The target is the tail assembly chaperone of Bifidobacterium pseudolongum.

Target sequence: MTAKQTATVFDQDKPKTITSCGVKVTLSPAVFDDWRIVEMIADMQDGDNTSPQLLVRFLRTLLGRDQYERAMRELEEEDGRLPVETVTGFLTGLMEGIDPNS

Starting antibody Fv, numbered sequentially along its heavy (H:) and light (L:) chains: VH: EVQLVESGGGLVQPGGSLRLSCAASGFTIVWYLMNWVRQAPGKGLEWVGEIYIADNPDTTHYAESVKGRFTISRDDSKNSLYLQMNSLKTEDTAVYYCARIPKIFNRRFNEDLNKAPWGQGTTVTVSS VL: DIVMTQTPLSLSVTPGQPASISCKSSQSLVNFLSTTLLNWVLQKPGQSPQRLIYEVSNRDSGVPDRFSGSGSGTDFTLKISRVEAEDVGVYYCMQSRGPLTFGQGTKLEIK

Predicted complex (target, then binder):
């Protein structure tokens, strides 16, 4: 992925608010110019093995600490569990909001 | 182990209505992008519509040929996807499939996200 | 709509011989994550469709390695190195970059 390709998806310098699985977050286009995000996107495409740690790192970097912690609390079940399927569904919905044609 | 099972097909007259159901097992349907695809007798595959995970505007999208007549919905309590078909026409005669077709690949996050099951299909016949 | 153009529409192949199916899209299938969302779907006689290949070249679980996908940009190819009797059916290329669209299908028969 190139920085030009990422910038074409987002309107530059304008935050985007997305609601996924009932959880509202705001994303800045600048997060996709972050080399850590670019590296993690490359890792998603090159690896053969499942990496839940990559999911966690991606979400933390994408949302920042405060939004990440709030989003995870809002997604938790009543018993405090947070199934991996729920978190991956949440991320997929965020990506749908970033690129509604994807 | 992931499965989709369609039901609700049948014979209906033009102008009639029918509701198709798609029961999911092995995964929780509301956390996935879901599609309806149909196949007229002797013809190829045709997309009907989709339902997104995101709650923002335009959660559902439809082929132009069915827009305004068909409605896609989900029911978390029944782990099911629905296709409400109104004002049916003879050209709507087809086998209707529900399918989980990933658009955003997260294969490194969770192997199950890459699975793309199709149901067995349910037949809708619209004739006088 | 992204138009998918598939050739040939029909193939008759002697068992053991190779087969090749071409698919062209009217626009790029690359998303913002640099993933090319081109799929190959097989519908065997009397069965529902099943995905064979995703992201141009990745075989689904259980798909024999005699199936291979390739291509980039707007031009894609499915190859079967040695056709077997179980390979009969209709092959569709399908893009999932936007609202799903399918090629017209290629019917593969044993000659």
């Amino acid at each position: 992925m190139t920085a030009k390709q990422t910038a074409t998806v987002f309107d530059q310098d304008k935050p985007k608010t997305i609601t996924s699985c009932g959880v509202k977050v705001t994303l800045s286009p600048a997060v996709f110019d972050d080399w850590r995000i670019v590296e993690m996107i490359a890792d998603m495409q090159d690896g053969d093995n499942t990496s839940p740690q990559l999911l966690v790192r991606f979400l933390r970097t994408l949302l920042g600490r405060d939004q990440y912690e709030r989003a995870m609390r809002e997604l938790e079940e009543e018993d405090g569990r947070l199934p991996v399927e729920t978190v991956t569904g949440f991320l997929t919905g965020l990506m749908e909001g970033i690129d509604p044609n994807s | 182990e992931v499965q989709l099972v369609e039901s609700g097909g049948g014979l209906v007259q033009p102008g009639g209505s029918l509701r198709l159901s798609c029961a999911a097992s092995g995964f929780t349907i509301v956390w996935y992008l879901m599609n309806w695809v149909r196949q007229a007798p002797g013809k190829g595959l045709e997309w009907v519509g989709e339902i997104y995970i995101a709650d923002n505007p335009d959660t559902t999208h439809y082929a132009e040929s069915v827009k305004g007549r068909f409605t896609i919905s989900r029911d978390d309590s029944k782990n099911s996807l629905y296709l409400q078909m109104n004002s049916l026409k003879t050209e709507d005669t087809a086998v209707y499939y529900c399918a989980r077709i990933p658009k955003i690949f997260n294969r490194r996050f969770n192997e199950d996200l890459n699975k793309a099951p199709w149901g067995q299909g349910t037949t809708v016949t619209v004739s006088s | 709509d992204i138009v998918m153009t598939q050739t040939p529409l029909s193939l008759s192949v002697t068992p053991g011989q190779p087969a090749s199916i071409s698919c062209k899209s009217s626009q790029s299938l690359v998303n913002f994550l640099s993933t090319t969302l081109l799929n190959w779907v097989l519908q065997k006689p009397g069965q529902s469709p099943q995905r064979l290949i995703y992201e141009v070249s990745n075989r689904d679980s259980g798909v024999p390695d005699r199936f291979s996908g390739s291509g980039s940009g707007t031009d894609f190819t499915l190859k079967i190195s040695r056709v077997e009797a179980e390979d009969v059916g209709v092959y569709y290329c399908m893009q999932s970059r936007g609202p799903l669209t399918f090629g017209q299908g290629t019917k593969l028969e044993i000659k």

All structures and binding effects described here are computed predictions, and none has been measured.

## Trial 1: H:N56→E

The predicted affinity conferred by H:N56→E falls far short of the starting design's. The asparagine rests against target I18 and hydrogen-bonds to the backbone of T19 (target residues carry no prefix). With glutamate, the binder cannot be placed reliably. A longer, charged side chain that donates no hydrogen bond may be a poor partner for this strand.

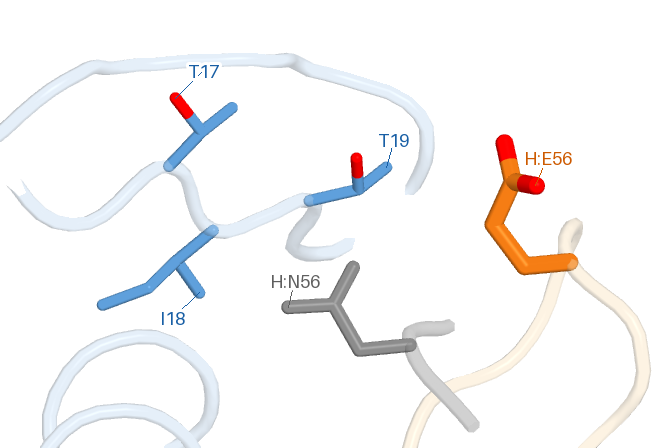
H:N56→E laid onto the earlier pose beside T17, I18 and T19, with the old side chain gray, the new one orange and target residues blue. The close-ups each come from a single predicted structure, whose polar contacts are dashed; a bond that most other predictions lack is treated as absent in the text.

## Trial 2: H:Y52→R

The H:Y52→R variant's computed affinity is higher than the starting design's, and the substitution is kept. Tyrosine lies against E96 and P100 and hydrogen-bonds to the P100 backbone. Arginine still lies along E96, but also forms a salt bridge with it and a hydrogen bond to S102. The charge pairing probably outweighs the accompanying loss of the H:N56 contacts with I18 and T19.

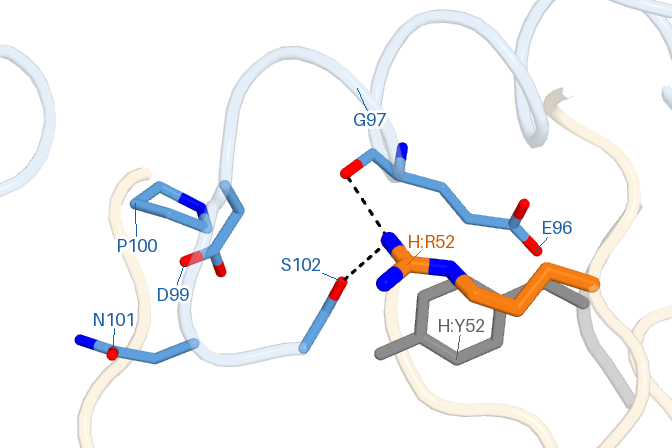
H:Y52→R with target E96, D99, P100 and S102.

## Trial 3: L:L33→K and L:R97→G

In the variant carrying L:L33→K and L:R97→G, the modelled interaction is much weaker than in the best design so far. L:L33 makes a nonpolar contact with I41, and L:R97 forms a salt bridge with D99. The variant has no dependable binding geometry. Either a charge beside I41 or the lost salt bridge could be responsible, and the trial cannot separate them.

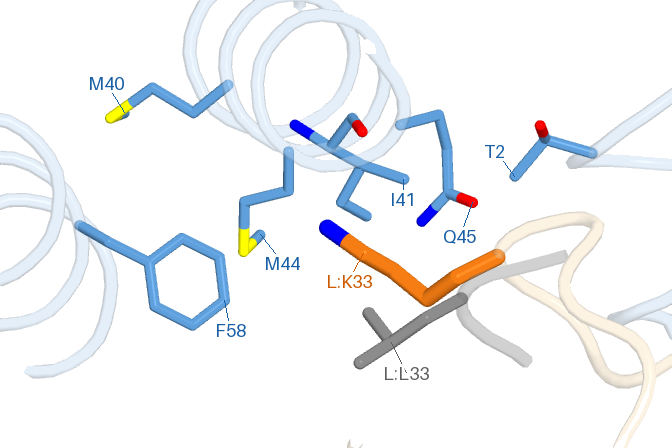
L:L33→K laid onto the earlier pose, with target I41, M44, Q45 and F58.

## Trial 4: H:R52→G

The model suggests that H:R52→G leaves affinity far lower than before. Glycine has no side chain to pair with E96 or reach S102, and the binder's position becomes uncertain. Those losses are the likely cause, perhaps compounded by a more flexible loop.

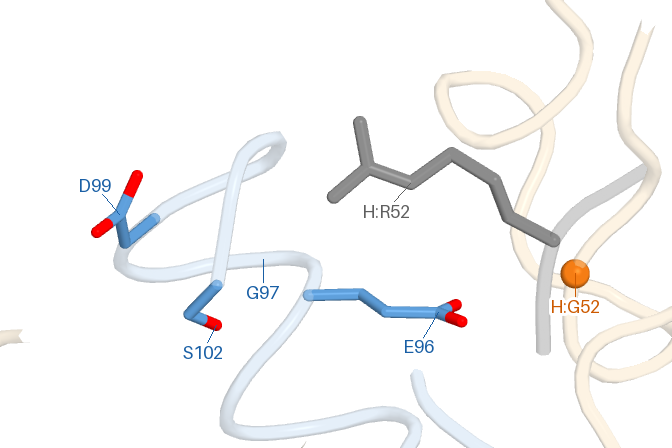
H:R52→G with target E96, G97, D99 and S102.

## Trial 5: H:E50→Y

With H:E50→Y introduced, predicted affinity falls. Glutamate only grazes S102, and tyrosine makes similarly little contact with N101. Elsewhere, H:F109 gains contacts with T50 and S51, while H:A54 parts from G93 and L:F32 from T6. The ring may shift the binder unfavorably while adding little of its own.

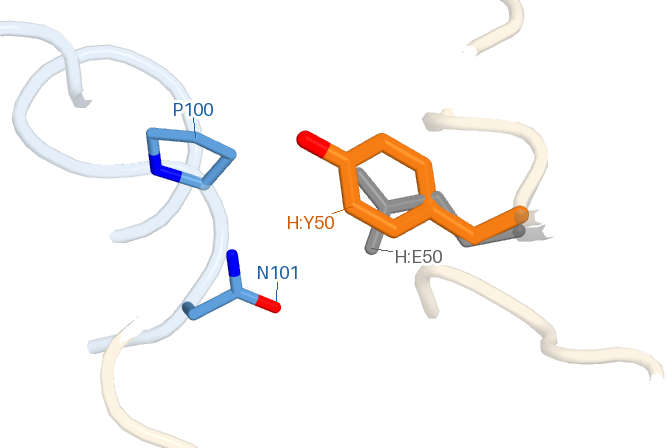
H:E50→Y near target P100 and N101, with the earlier binder laid onto the new pose.

## Trial 6: H:L33→Y

The computed affinity conferred by H:L33→Y trails that of the best design so far. Tyrosine settles against E96, which leucine scarcely reaches. However, H:I53 stops packing against E96, and the H:A54 backbone loses its hydrogen bond to it. The larger side chain appears to gain its contact at the expense of better ones.

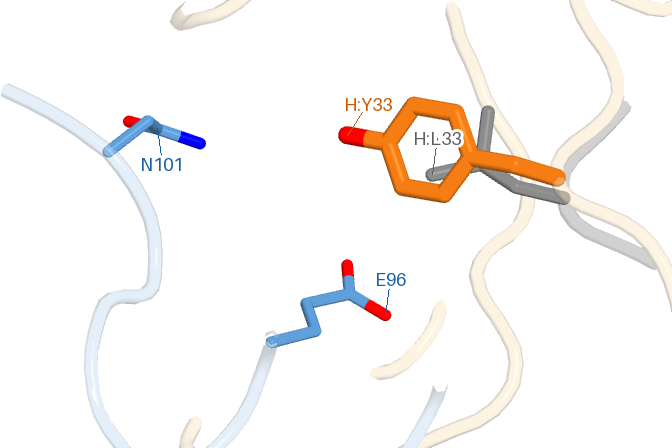
H:L33→Y with target E96 and N101.

## Trial 7: H:R52→N

The H:R52→N variant's affinity is expected to be far lower than that of the best design so far. No reliable complex emerges, and neutral asparagine cannot replace the salt bridge to E96. Taken together, the residues tried here suggest that reach matters as well as charge: glycine and asparagine are too short, tyrosine reaches E96, and arginine also complements it electrostatically.

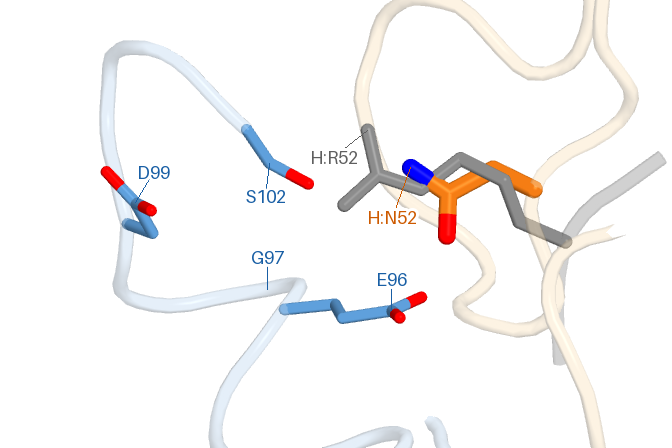
H:R52→N with target E96, G97, D99 and S102.

## Trial 8: H:W31→N and H:Y32→F

In the variant with H:W31→N and H:Y32→F, the predicted interaction is strengthened, and both substitutions are carried forward. Tryptophan covers C21, E85 and T86, whereas asparagine sits against E85 and hydrogen-bonds to it. Phenylalanine keeps tyrosine's contact with E85 but gives up its hydrogen bond. The donor role thus moves one residue along, possibly to a better geometry, though neither substitution can be credited alone.

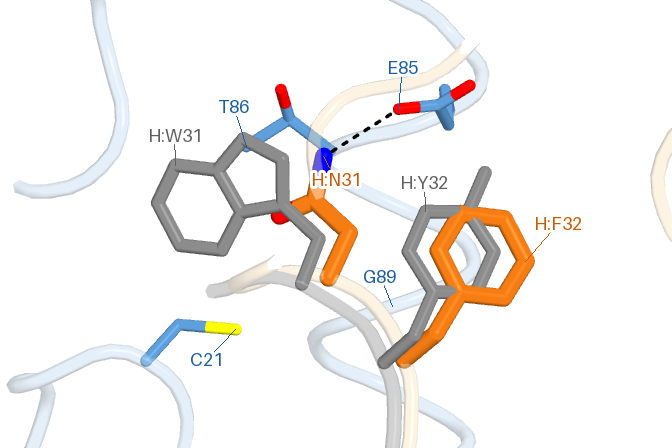
H:W31→N and H:Y32→F with target C21, E85, T86 and G89.

## Trial 9: H:F32→N and H:F109→R

The model suggests that H:F32→N with H:F109→R leaves affinity much lower than before. H:N32 hydrogen-bonds to E85, but the ring contact is gone and H:N31 loses its hold on that glutamate. H:F109 lies against L55 and T88, whereas arginine finds no lasting partner. Losing aromatic packing at either position could account for the decline.

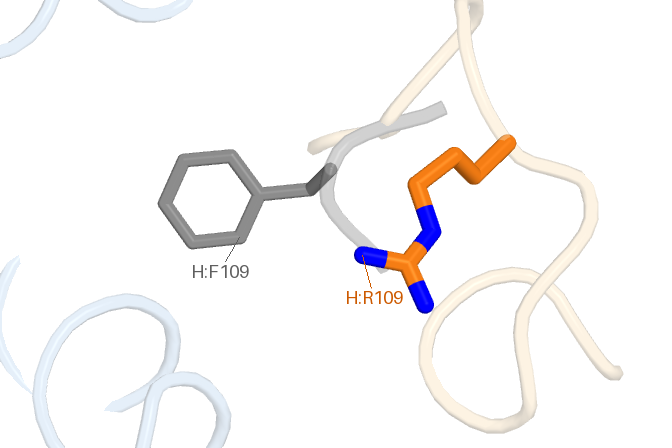
H:F109→R, with the earlier binder laid onto the new pose and no target residue near enough to draw.

## Trial 10: H:R108→F

With H:R108→F introduced, computed affinity rises, and the variant becomes the best design so far. Arginine leans only on G47, while phenylalanine nestles among M44, N49, T50, L54 and L55. Neighboring H:R107 also gains a hydrogen bond to the M44 backbone. A patch lined with methionine and leucines plausibly suits a nonpolar ring better than a charged group.

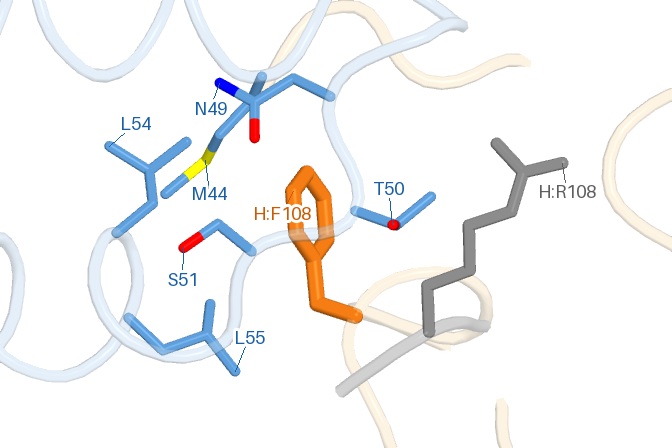
H:R108→F among target M44, N49, T50, L54 and L55, with the earlier binder laid onto the new pose.

## Trial 11: H:E111→D

The predicted affinity conferred by H:E111→D exceeds that of the best design so far, so aspartate is retained. Neither acid makes persistent contact with the target, and the only new contact is in another loop, between H:P57 and P100. The contacts do not readily explain this gain, which may be indirect.

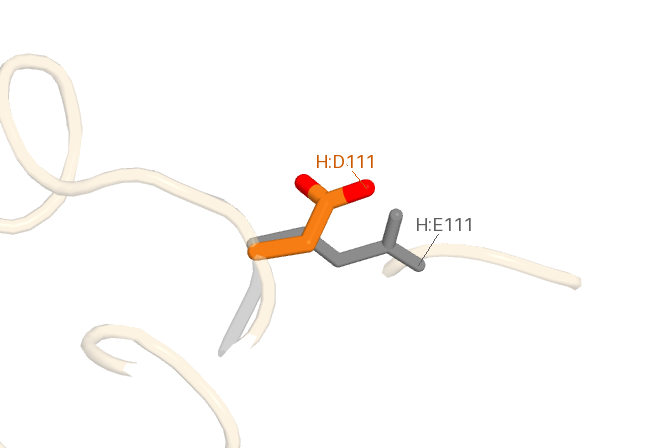
H:E111→D, with no target residue near enough to draw.

## Trial 12: H:R107→A

Compared with the best design so far, the H:R107→A variant has lower modelled affinity. Arginine hydrogen-bonds to the backbone at M44, D46, G47 and N49, a task suited to its donor-rich guanidinium group. Alanine offers only a bond from its own backbone to T50, which apparently does not compensate.

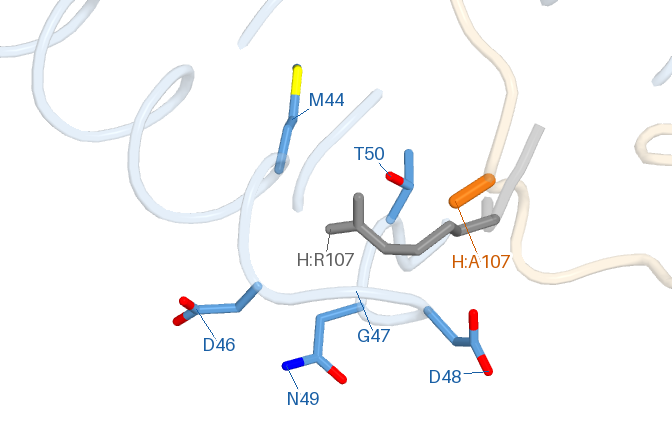
H:R107→A with target M44, D46, G47, N49 and T50.

## Trial 13: H:F108→A

In the H:F108→A variant, the computed interaction is greatly weakened. Alanine merely brushes T50 and S51, giving up the ring's contacts with M44, N49, L54 and L55, and H:R52 loses its hydrogen bond to S102. Since arginine also fares worse than phenylalanine, this position seems to need both bulk and nonpolar character.

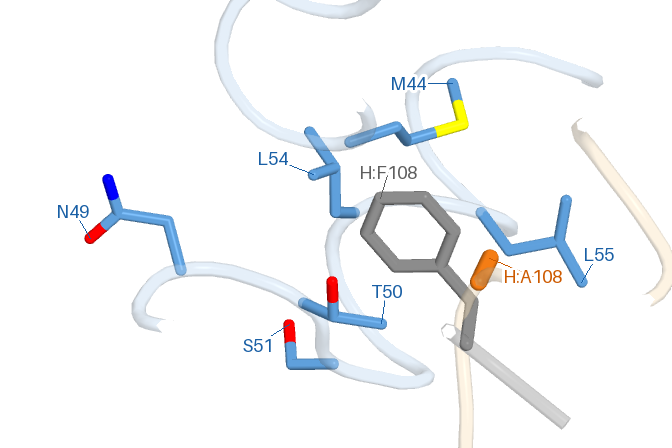
H:F108→A with target M44, T50, S51, L54 and L55.

## Trial 14: H:N31→D and H:L113→Y

The model suggests that H:N31→D with H:L113→Y leaves affinity far below that of the best design so far. Aspartate replaces a hydrogen bond to E85 with a nearby like charge. Tyrosine hardly meets E85, where leucine fits against both E85 and T88. Contacts made by H:R52, H:N56 and H:P57 also disappear. Repulsion and poor fit are both plausible causes, but their shares are unknown.

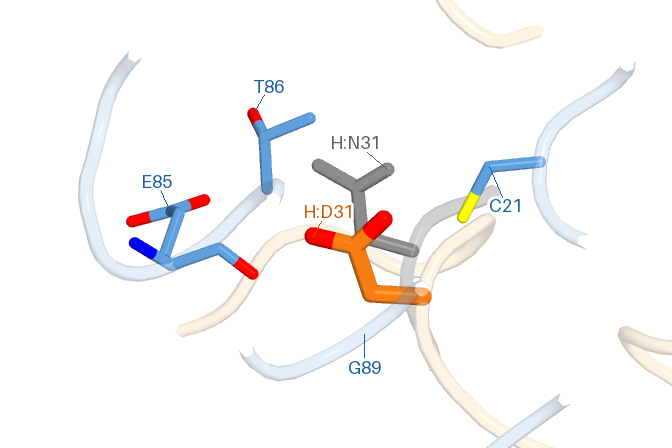
H:N31→D with target C21, E85, T86 and G89.

## Trial 15: L:F32→R

With L:F32→R introduced, predicted affinity drops sharply. The light-chain ring sits against the target's own F32, along with M95, I98 and D99. With arginine, no trustworthy bound arrangement is found. Although D99 offers an opposite charge, the site is mostly nonpolar and probably accommodates arginine poorly.

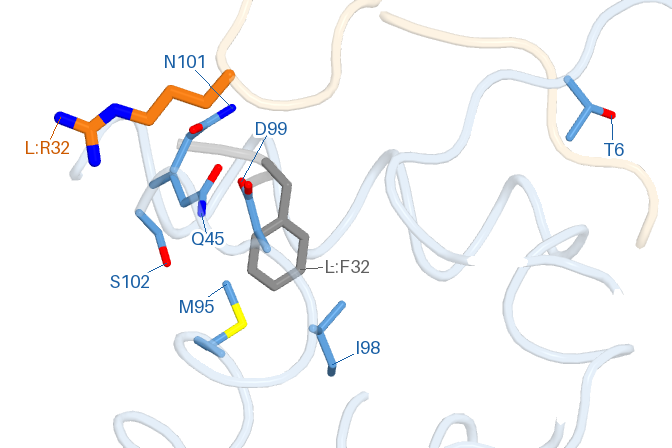
L:F32→R with target M95, I98 and D99.

## The final design and what the target favors

The best design overall is that of trial 11, which combines H:W31→N, H:Y32→F, H:Y52→R, H:R108→F and H:E111→D. It is predicted to bind far better than the starting design.

Final sequence: VH: EVQLVESGGGLVQPGGSLRLSCAASGFTIVNFLMNWVRQAPGKGLEWVGEIRIADNPDTTHYAESVKGRFTISRDDSKNSLYLQMNSLKTEDTAVYYCARIPKIFNRFFNDDLNKAPWGQGTTVTVSS VL: DIVMTQTPLSLSVTPGQPASISCKSSQSLVNFLSTTLLNWVLQKPGQSPQRLIYEVSNRDSGVPDRFSGSGSGTDFTLKISRVEAEDVGVYYCMQSRGPLTFGQGTKLEIK

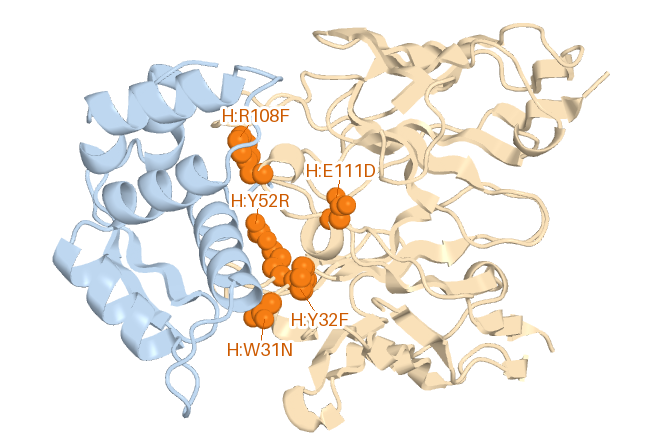
The final complex, with the target pale blue, the binder pale orange and side chains that differ from the start as orange spheres.

The predictions favor large nonpolar side chains against the target's helices. The clearest cases are phenylalanine at H:108, against M44, L54 and L55, and at L:32, against target F32, M95 and I98. H:I53, H:I104, H:F105, H:F109, H:L113 and L:L33 extend this surface, although none is tested alone.

Around that surface, they favor hydrogen-bond donors and positive charges facing acids and exposed backbone. Arginine suits H:52, opposite E96, and H:107, along the backbone from M44 to N49. Asparagine suits H:56, beside the strand at T17 to T19. The pairing of H:N31 and H:F32 with E85, and of L:R97 with D99, is supported only by double substitutions. Aspartate is preferred to glutamate at H:111 for reasons that remain unclear.

The predictions disfavor charges in the nonpolar patches, small residues at H:52, H:107 or H:108, and acids facing the T19 backbone or, probably, E85. They also disfavor tyrosine at H:33 or H:50, where added bulk appears to disturb contacts the binder already makes.